# A helical minibinder against a SWIM-type domain protein

A phenylalanine projects from a helix at one end of the binding site on the SWIM-type domain-containing protein of *Fervidicoccus fontis*, surrounded by proline, leucine and isoleucine. All structures and changes in binding described here came from computation, not experiment.

Target sequence: MSSSSIEKERIENAKKLCSEYSFGLPESSKGKALVKALEKKIVIISRNPLIAVFLGDKEDHILIPYSFCSCTDFSLNVIYREKRQNCYHLYSYCLAEKMGLITEKIINEPTVLFLIIKDIFENGKSKLLRK

Starting binder: KKKKKKRKKKKDDDDDDDDDDDDDDDIEDFIKMFKKAMKLLLKKMQKLFNKIKKKAKKNDDNPGTSSTDASRFLLQAFVNFLRKITMFFRLRQ

Here is the predicted structure of the unmutated complex.
């Protein structure tokens, strides 16, 4: 079994385990989710409570895993339109988790942690997290 | 009355919606309201964190334990609100 074949099986297993979070997503979104998971763009910044960040090319997004994303697609297509249950950033979180690709940068000081969250909501990126 | 426009979504990682939608005014109003609500919530949360920090400085040599617990409780409440946000909007419908 080649290393390329092993990686393919790992990806296909993650897609199977995360299939419920992909429902209603366009195929291009599912592809983006996989790419970002493989690039290790999912960072846990707190475990109690559990908070993650999706590191985008232009913008970062706050993730409450399996519950909320601060991106426009979530507010528009999940909350307002009720077109789907998840944005692709939440699906990407599941893929990264099942492939063991989540990075941790735990912020222990709650005040600093909230500043990161506030920066992402207000400015689209966290300067502190990206240092 | 809001300006009707063919809105091209700002390009980011989540921009792959291919549906045509004829309720652009209502969408723009919702997004503005949601962003405004979130901005107000974050402002209120910042004031509460500052109040906790100020109270901890007043209690001189033992600032970490009680202040950290209060801040973590506040953060947990914020997270719990975010978990429930879709349910709140759906129950109103």

That phenylalanine, F114, lay against the binder's L42, M45, Q46 and F49. The 93-residue binder had a charged tail followed by two helices. The first ran from the target's Y80 to F114, while the second crossed the target's P49, I64 and F68. Each design was made from, and compared with, the best so far, called the reference. Swap positions always refer to the binder.

## The hydrophobic face

Swapping K to M at position 10 and F to M at position 89 left predicted binding about the same. The tail residue had no stable contact in either form, and methionine rested on the target's I79 as phenylalanine had.

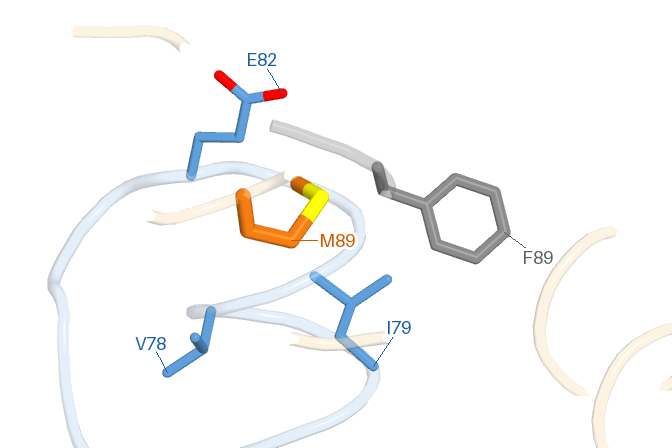
F to M at position 89 near target V78, I79 and E82, with the old binder overlaid on the new pose (old side chain gray, new orange, target blue). In every panel, a dashed line is a polar contact in that particular model; the text counts only contacts that most of the models share.

The next design, F to M at position 49 with V to F at position 79, came out far behind in the prediction. Methionine kept the target's F114 but lost P110. Valine had fitted among the target's P49, I51 and I64, whereas phenylalanine left P49 and reached I62 and I117. The binder shifted, and its F30, F34 and F78 lost contacts, suggesting that the ring was too bulky.

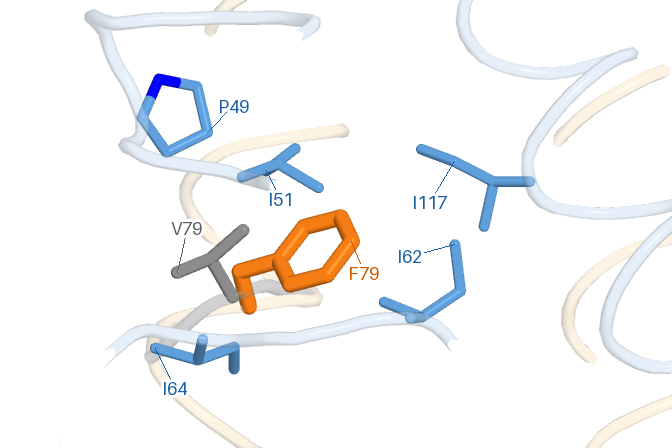
V to F at position 79, with target P49, I51, I62, I64 and I117.

Q to L at position 46 and F to L at position 49 together were predicted to diminish binding. L46 added the target's K118 to its F114 contact, but L49 exchanged F114 for T111. Losing the contact between two aromatic rings may have cost more than the new packing supplied.

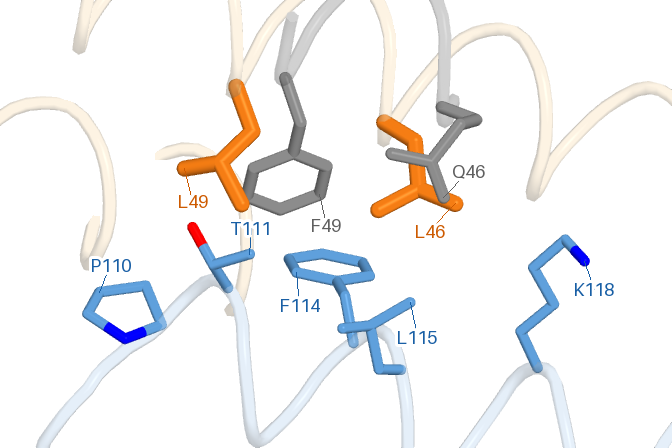
Q to L at position 46 and F to L at position 49, with target P110, T111, F114 and K118.

Affinity was expected to fall sharply with F to L at position 30 and L to F at position 82. The binder's F30 had covered the target's S75, I79 and Y80, while the smaller leucine held none of them. F82 retained the target's I64 and F68, but the pose moved. Lost packing at one position or crowding at the other could have been responsible.

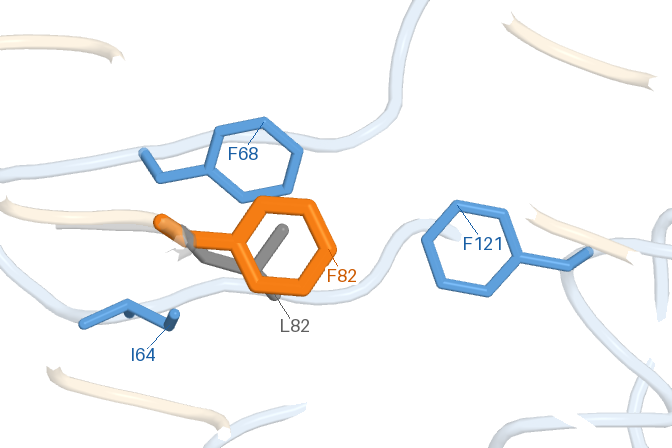
L to F at position 82, with target I64, F68 and F121.

## The first helix and the tail

M to Q at position 38, paired with Q to D at position 76, was predicted to boost binding, and this design became the reference. Glutamine kept methionine's contact with the target's F121 and added F68, while position 76 only grazed the target's N48 and P49 before and after. The binder resettled, bringing its I31 onto the target's S75 and its R90 onto I79. Neither swap could be credited alone.

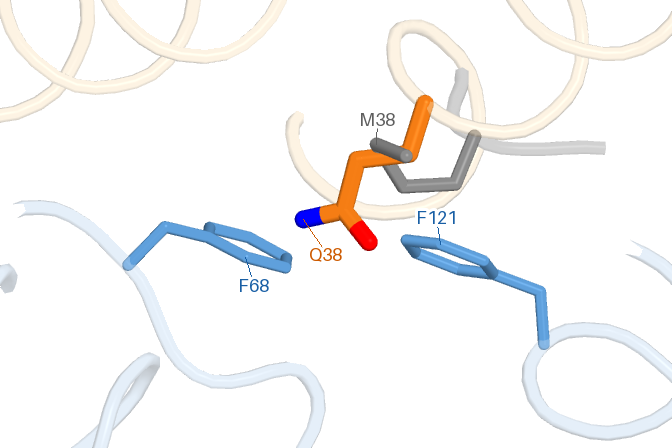
M to Q at position 38, with target F68 and F121.

Two shortening swaps, L to V at position 42 and V to A at position 79, were expected to reduce affinity. V42 kept the target's F121 and touched K118 but lost F114. Alanine retained only the target's P49, giving up I51 and I64. The pose shifted, and both side chains were probably too small for their hydrophobic surroundings.

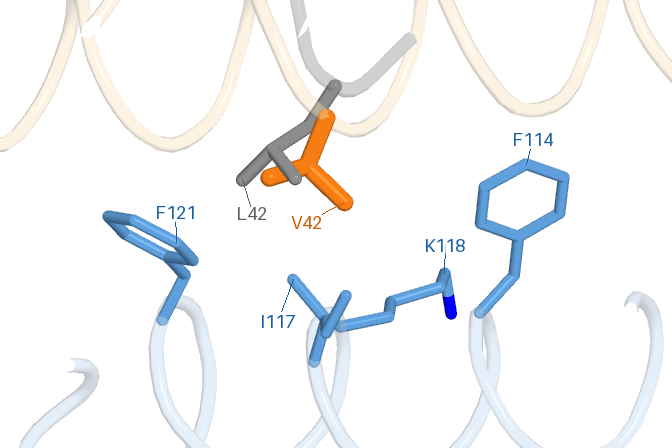
L to V at position 42, with target F114, I117, K118 and F121.

K to M at position 11 and D to E at position 14 made little difference to the prediction. Lysine had merely brushed the target's L76, and neither new tail residue found a lasting partner.

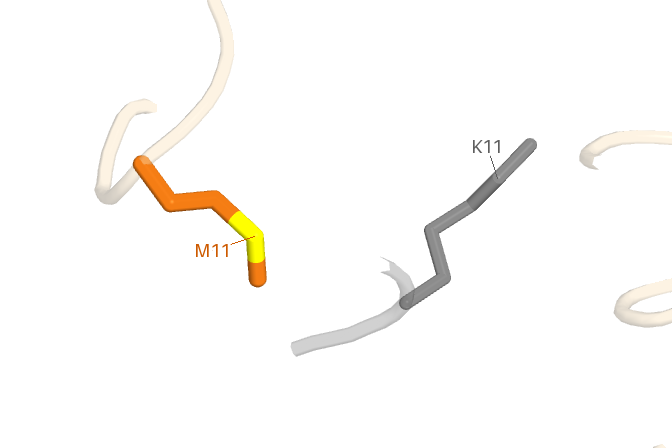
K to M at position 11, with the old binder overlaid on the new pose and no target residue near enough to draw.

With F to Q at position 30 and L to S at position 42, predicted binding diminished greatly. The original residues had covered the target's I79 and Y80, and F114 and F121, respectively. The design could not be placed reliably, so its contacts were unknown, but making two hydrophobic anchors polar plausibly explained the loss.

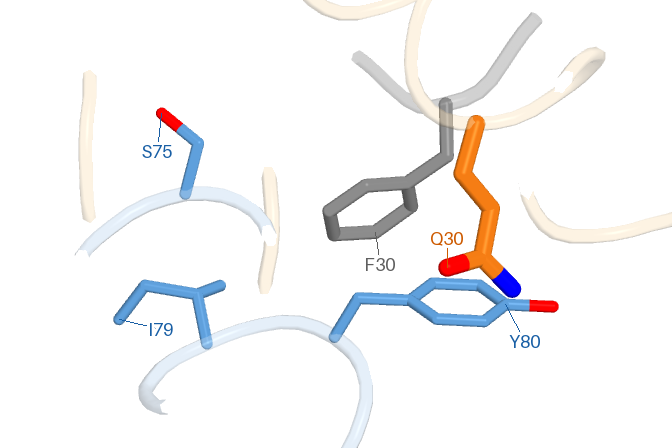
F to Q at position 30, overlaid on the earlier pose, with target S75, I79 and Y80.

## The rim and outlying positions

The design with R to E at position 83 and R to P at position 90 came out behind in the prediction. Glutamate packed against the target's I64 and S67 but lost arginine's hydrogen bond to S67. Proline abandoned the target's I79 and, lacking a backbone amide hydrogen, may have disturbed the end of the helix. The pose also moved.

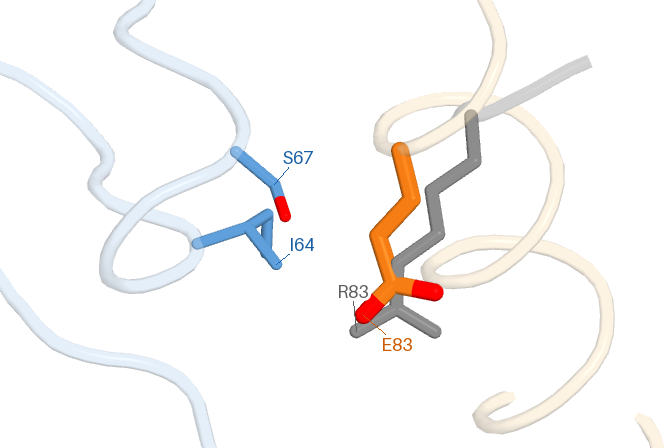
R to E at position 83, with target I64 and S67.

Predicted affinity held roughly steady after D to S at position 15 and S to H at position 71. The previously unengaged tail position now grazed the target's D73. Histidine, despite its size and a shift in pose, simply kept serine's contact with the target's P110.

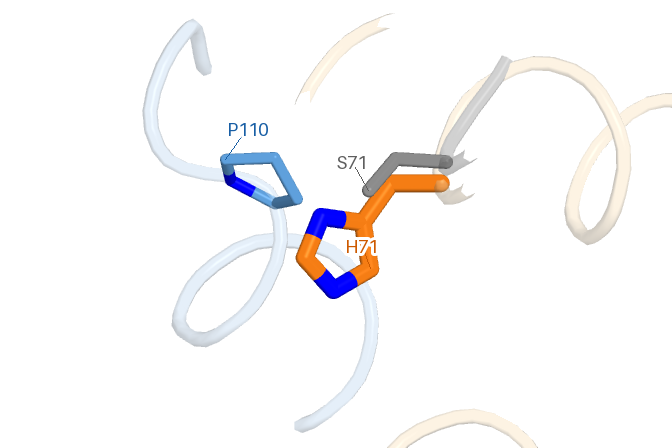
S to H at position 71, with target P110.

I to M at position 27 and Q to E at position 46 finished about level in the prediction. Methionine added the target's L76 to Y80, and glutamate kept F114 while forming a salt bridge with the target's K118. Exposed charge pairs often gain little, because both partners must shed water.

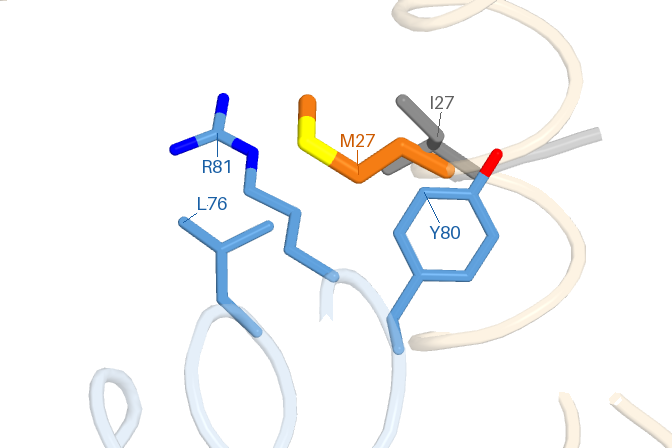
I to M at position 27, with target L76, Y80 and R81.

No appreciable change in binding was predicted for D to K at position 13 with D to H at position 16. Both tail positions remained without steady contacts, so their charge apparently mattered little.

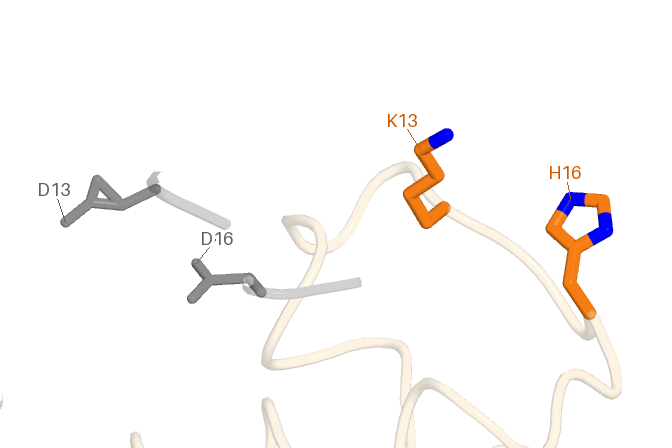
D to K at position 13 and D to H at position 16, with the old binder overlaid on the new pose and no target residue within drawing range.

Combining Q to E at position 46 with R to I at position 83 left expected affinity essentially unchanged. Glutamate again paired with the target's K118, this time leaving F114. Isoleucine traded the hydrogen bond to the target's S67 for packing on I64, perhaps an even exchange.

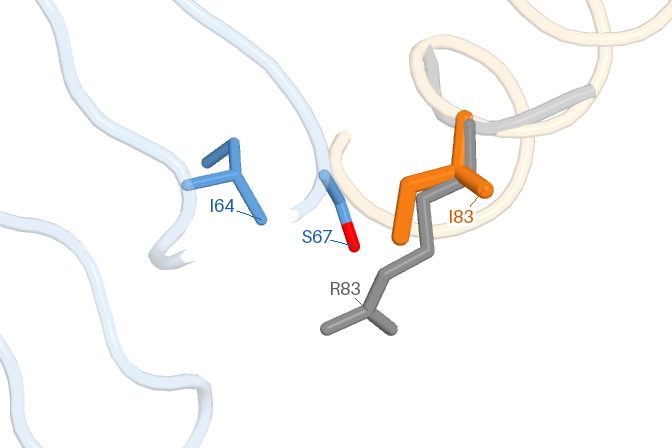
R to I at position 83, with target I64 and S67.

Q to E at position 46 with R to K at position 90 was also neutral in the prediction. Lysine preserved arginine's packing on the target's I79. Glutamate held the target's F114 and bridged to K118, again without evident benefit.

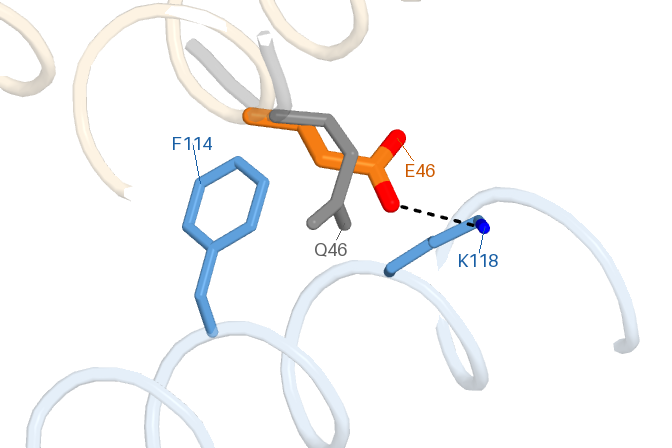
Q to E at position 46, with target F114 and K118.

## The second helix and its neighbours

L to I at position 75 and R to L at position 83 were expected to enhance affinity, and were carried forward as the new reference. Leucine at 75 had touched the target's P49 and L113, and isoleucine added P110 and F114. L83 gave up the hydrogen bond to the target's S67 but packed on both S67 and I64. The binder's R72 also gained a hydrogen bond to the target's N108 backbone. Closer hydrophobic fit was a plausible cause, although the swaps were not separated.

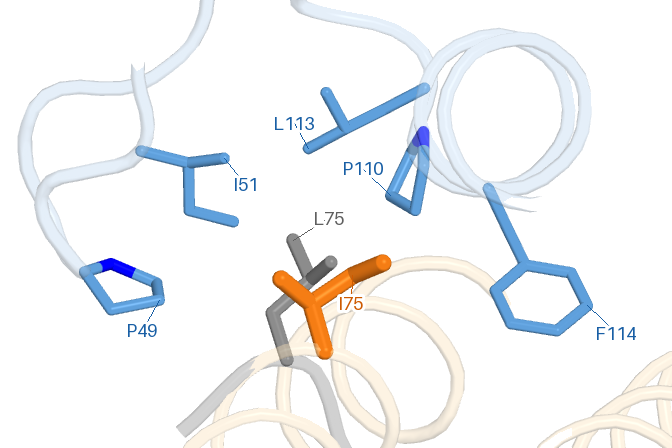
L to I at position 75, with target P49, I51, P110, L113 and F114.

Exchanging V to N at position 79 and R to K at position 90 was predicted to diminish binding severely. Asparagine lost all of valine's contacts with the target's P49, I51 and I64, and the binder shifted. Lysine left the target's I79 for a salt bridge with E82. Since lysine had been tolerated earlier, the polar amide at a nonpolar patch was the likelier cause.

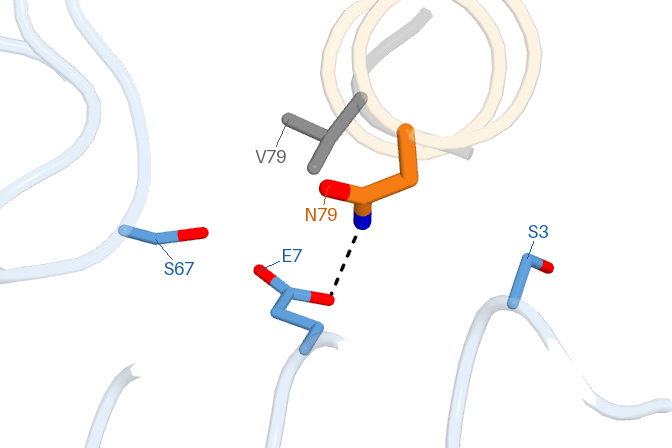
V to N at position 79, with the old binder overlaid on the new pose and target S3, E7 and S67.

F to L at position 89 with Q to H at position 93 fell behind in the prediction. Position 89 only skimmed the target's I79 in either form. Histidine kept a hydrogen bond to the target's E82 but lost glutamine's packing and backbone hydrogen bond at Y80, which may have loosened this end of the interface.

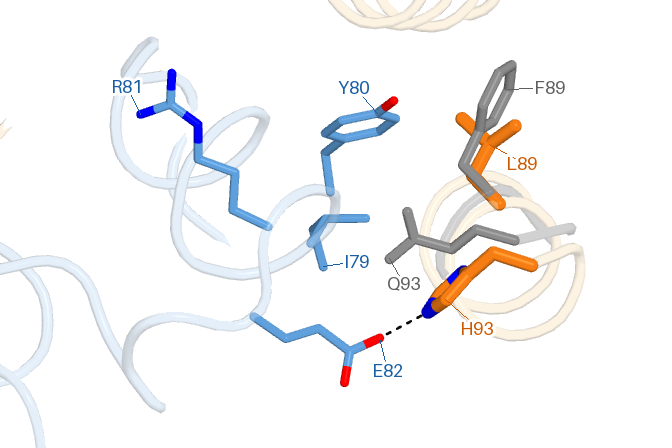
F to L at position 89 and Q to H at position 93, with target I79, Y80, R81 and E82.

K to R at position 11 and F to W at position 34 scarcely altered predicted binding. The tail residue stayed free. Tryptophan added the target's F68 and F74 to S75 and I79, but the binder's I31, K35 and Q38 each lost a contact, possibly cancelling the gain.

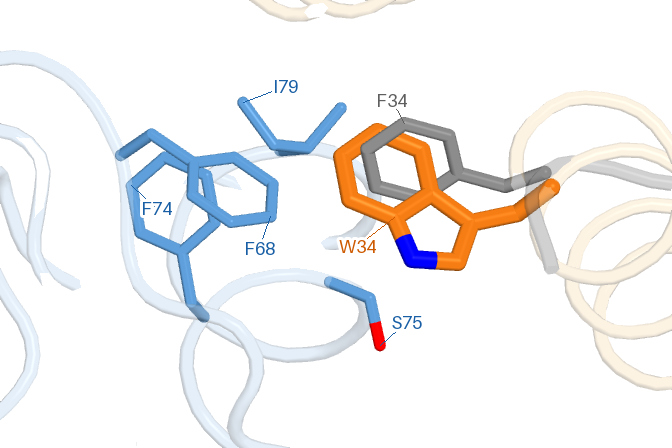
F to W at position 34, with target F68, F74, S75 and I79.

## What the target favors

The best design carried M to Q at position 38, L to I at position 75, Q to D at position 76 and R to L at position 83. It came out ahead of the start in the prediction, with a confidently modelled interface.

Final binder: KKKKKKRKKKKDDDDDDDDDDDDDDDIEDFIKMFKKAQKLLLKKMQKLFNKIKKKAKKNDDNPGTSSTDASRFLIDAFVNFLLKITMFFRLRQ

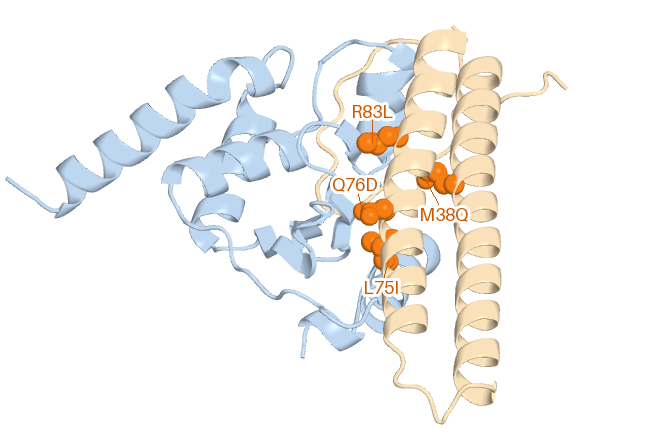
The final complex, with the target pale blue, the binder pale orange and side chains differing from the start as orange spheres.

Although all swaps came in pairs, the predictions favored a closely fitted hydrophobic face. On the first helix, this meant phenylalanine at 30 against the target's I79 and Y80, leucine at 42 across F114 and F121, and phenylalanine at 49 over P110 and F114. Position 34 accepted either phenylalanine or tryptophan, and glutamine suited 38 beside the target's F68.

On the second helix, the predictions favored aliphatic residues: isoleucine at 75 between the target's P49 and F114, valine at 79 against P49, I51 and I64, and leucines at 82 and 83 against F68 and I64, respectively. Arginine or lysine at 90 and glutamine at 93 completed the edge near the target's I79 and Y80.

Designs fared worse in the predictions when they shrank positions 30, 42 or 49, made the anchors polar, replaced the binder's V79 with something larger, smaller or polar, or placed phenylalanine at 82 or proline at 90. Tail swaps and a salt bridge to the target's K118 offered no clear predicted gain.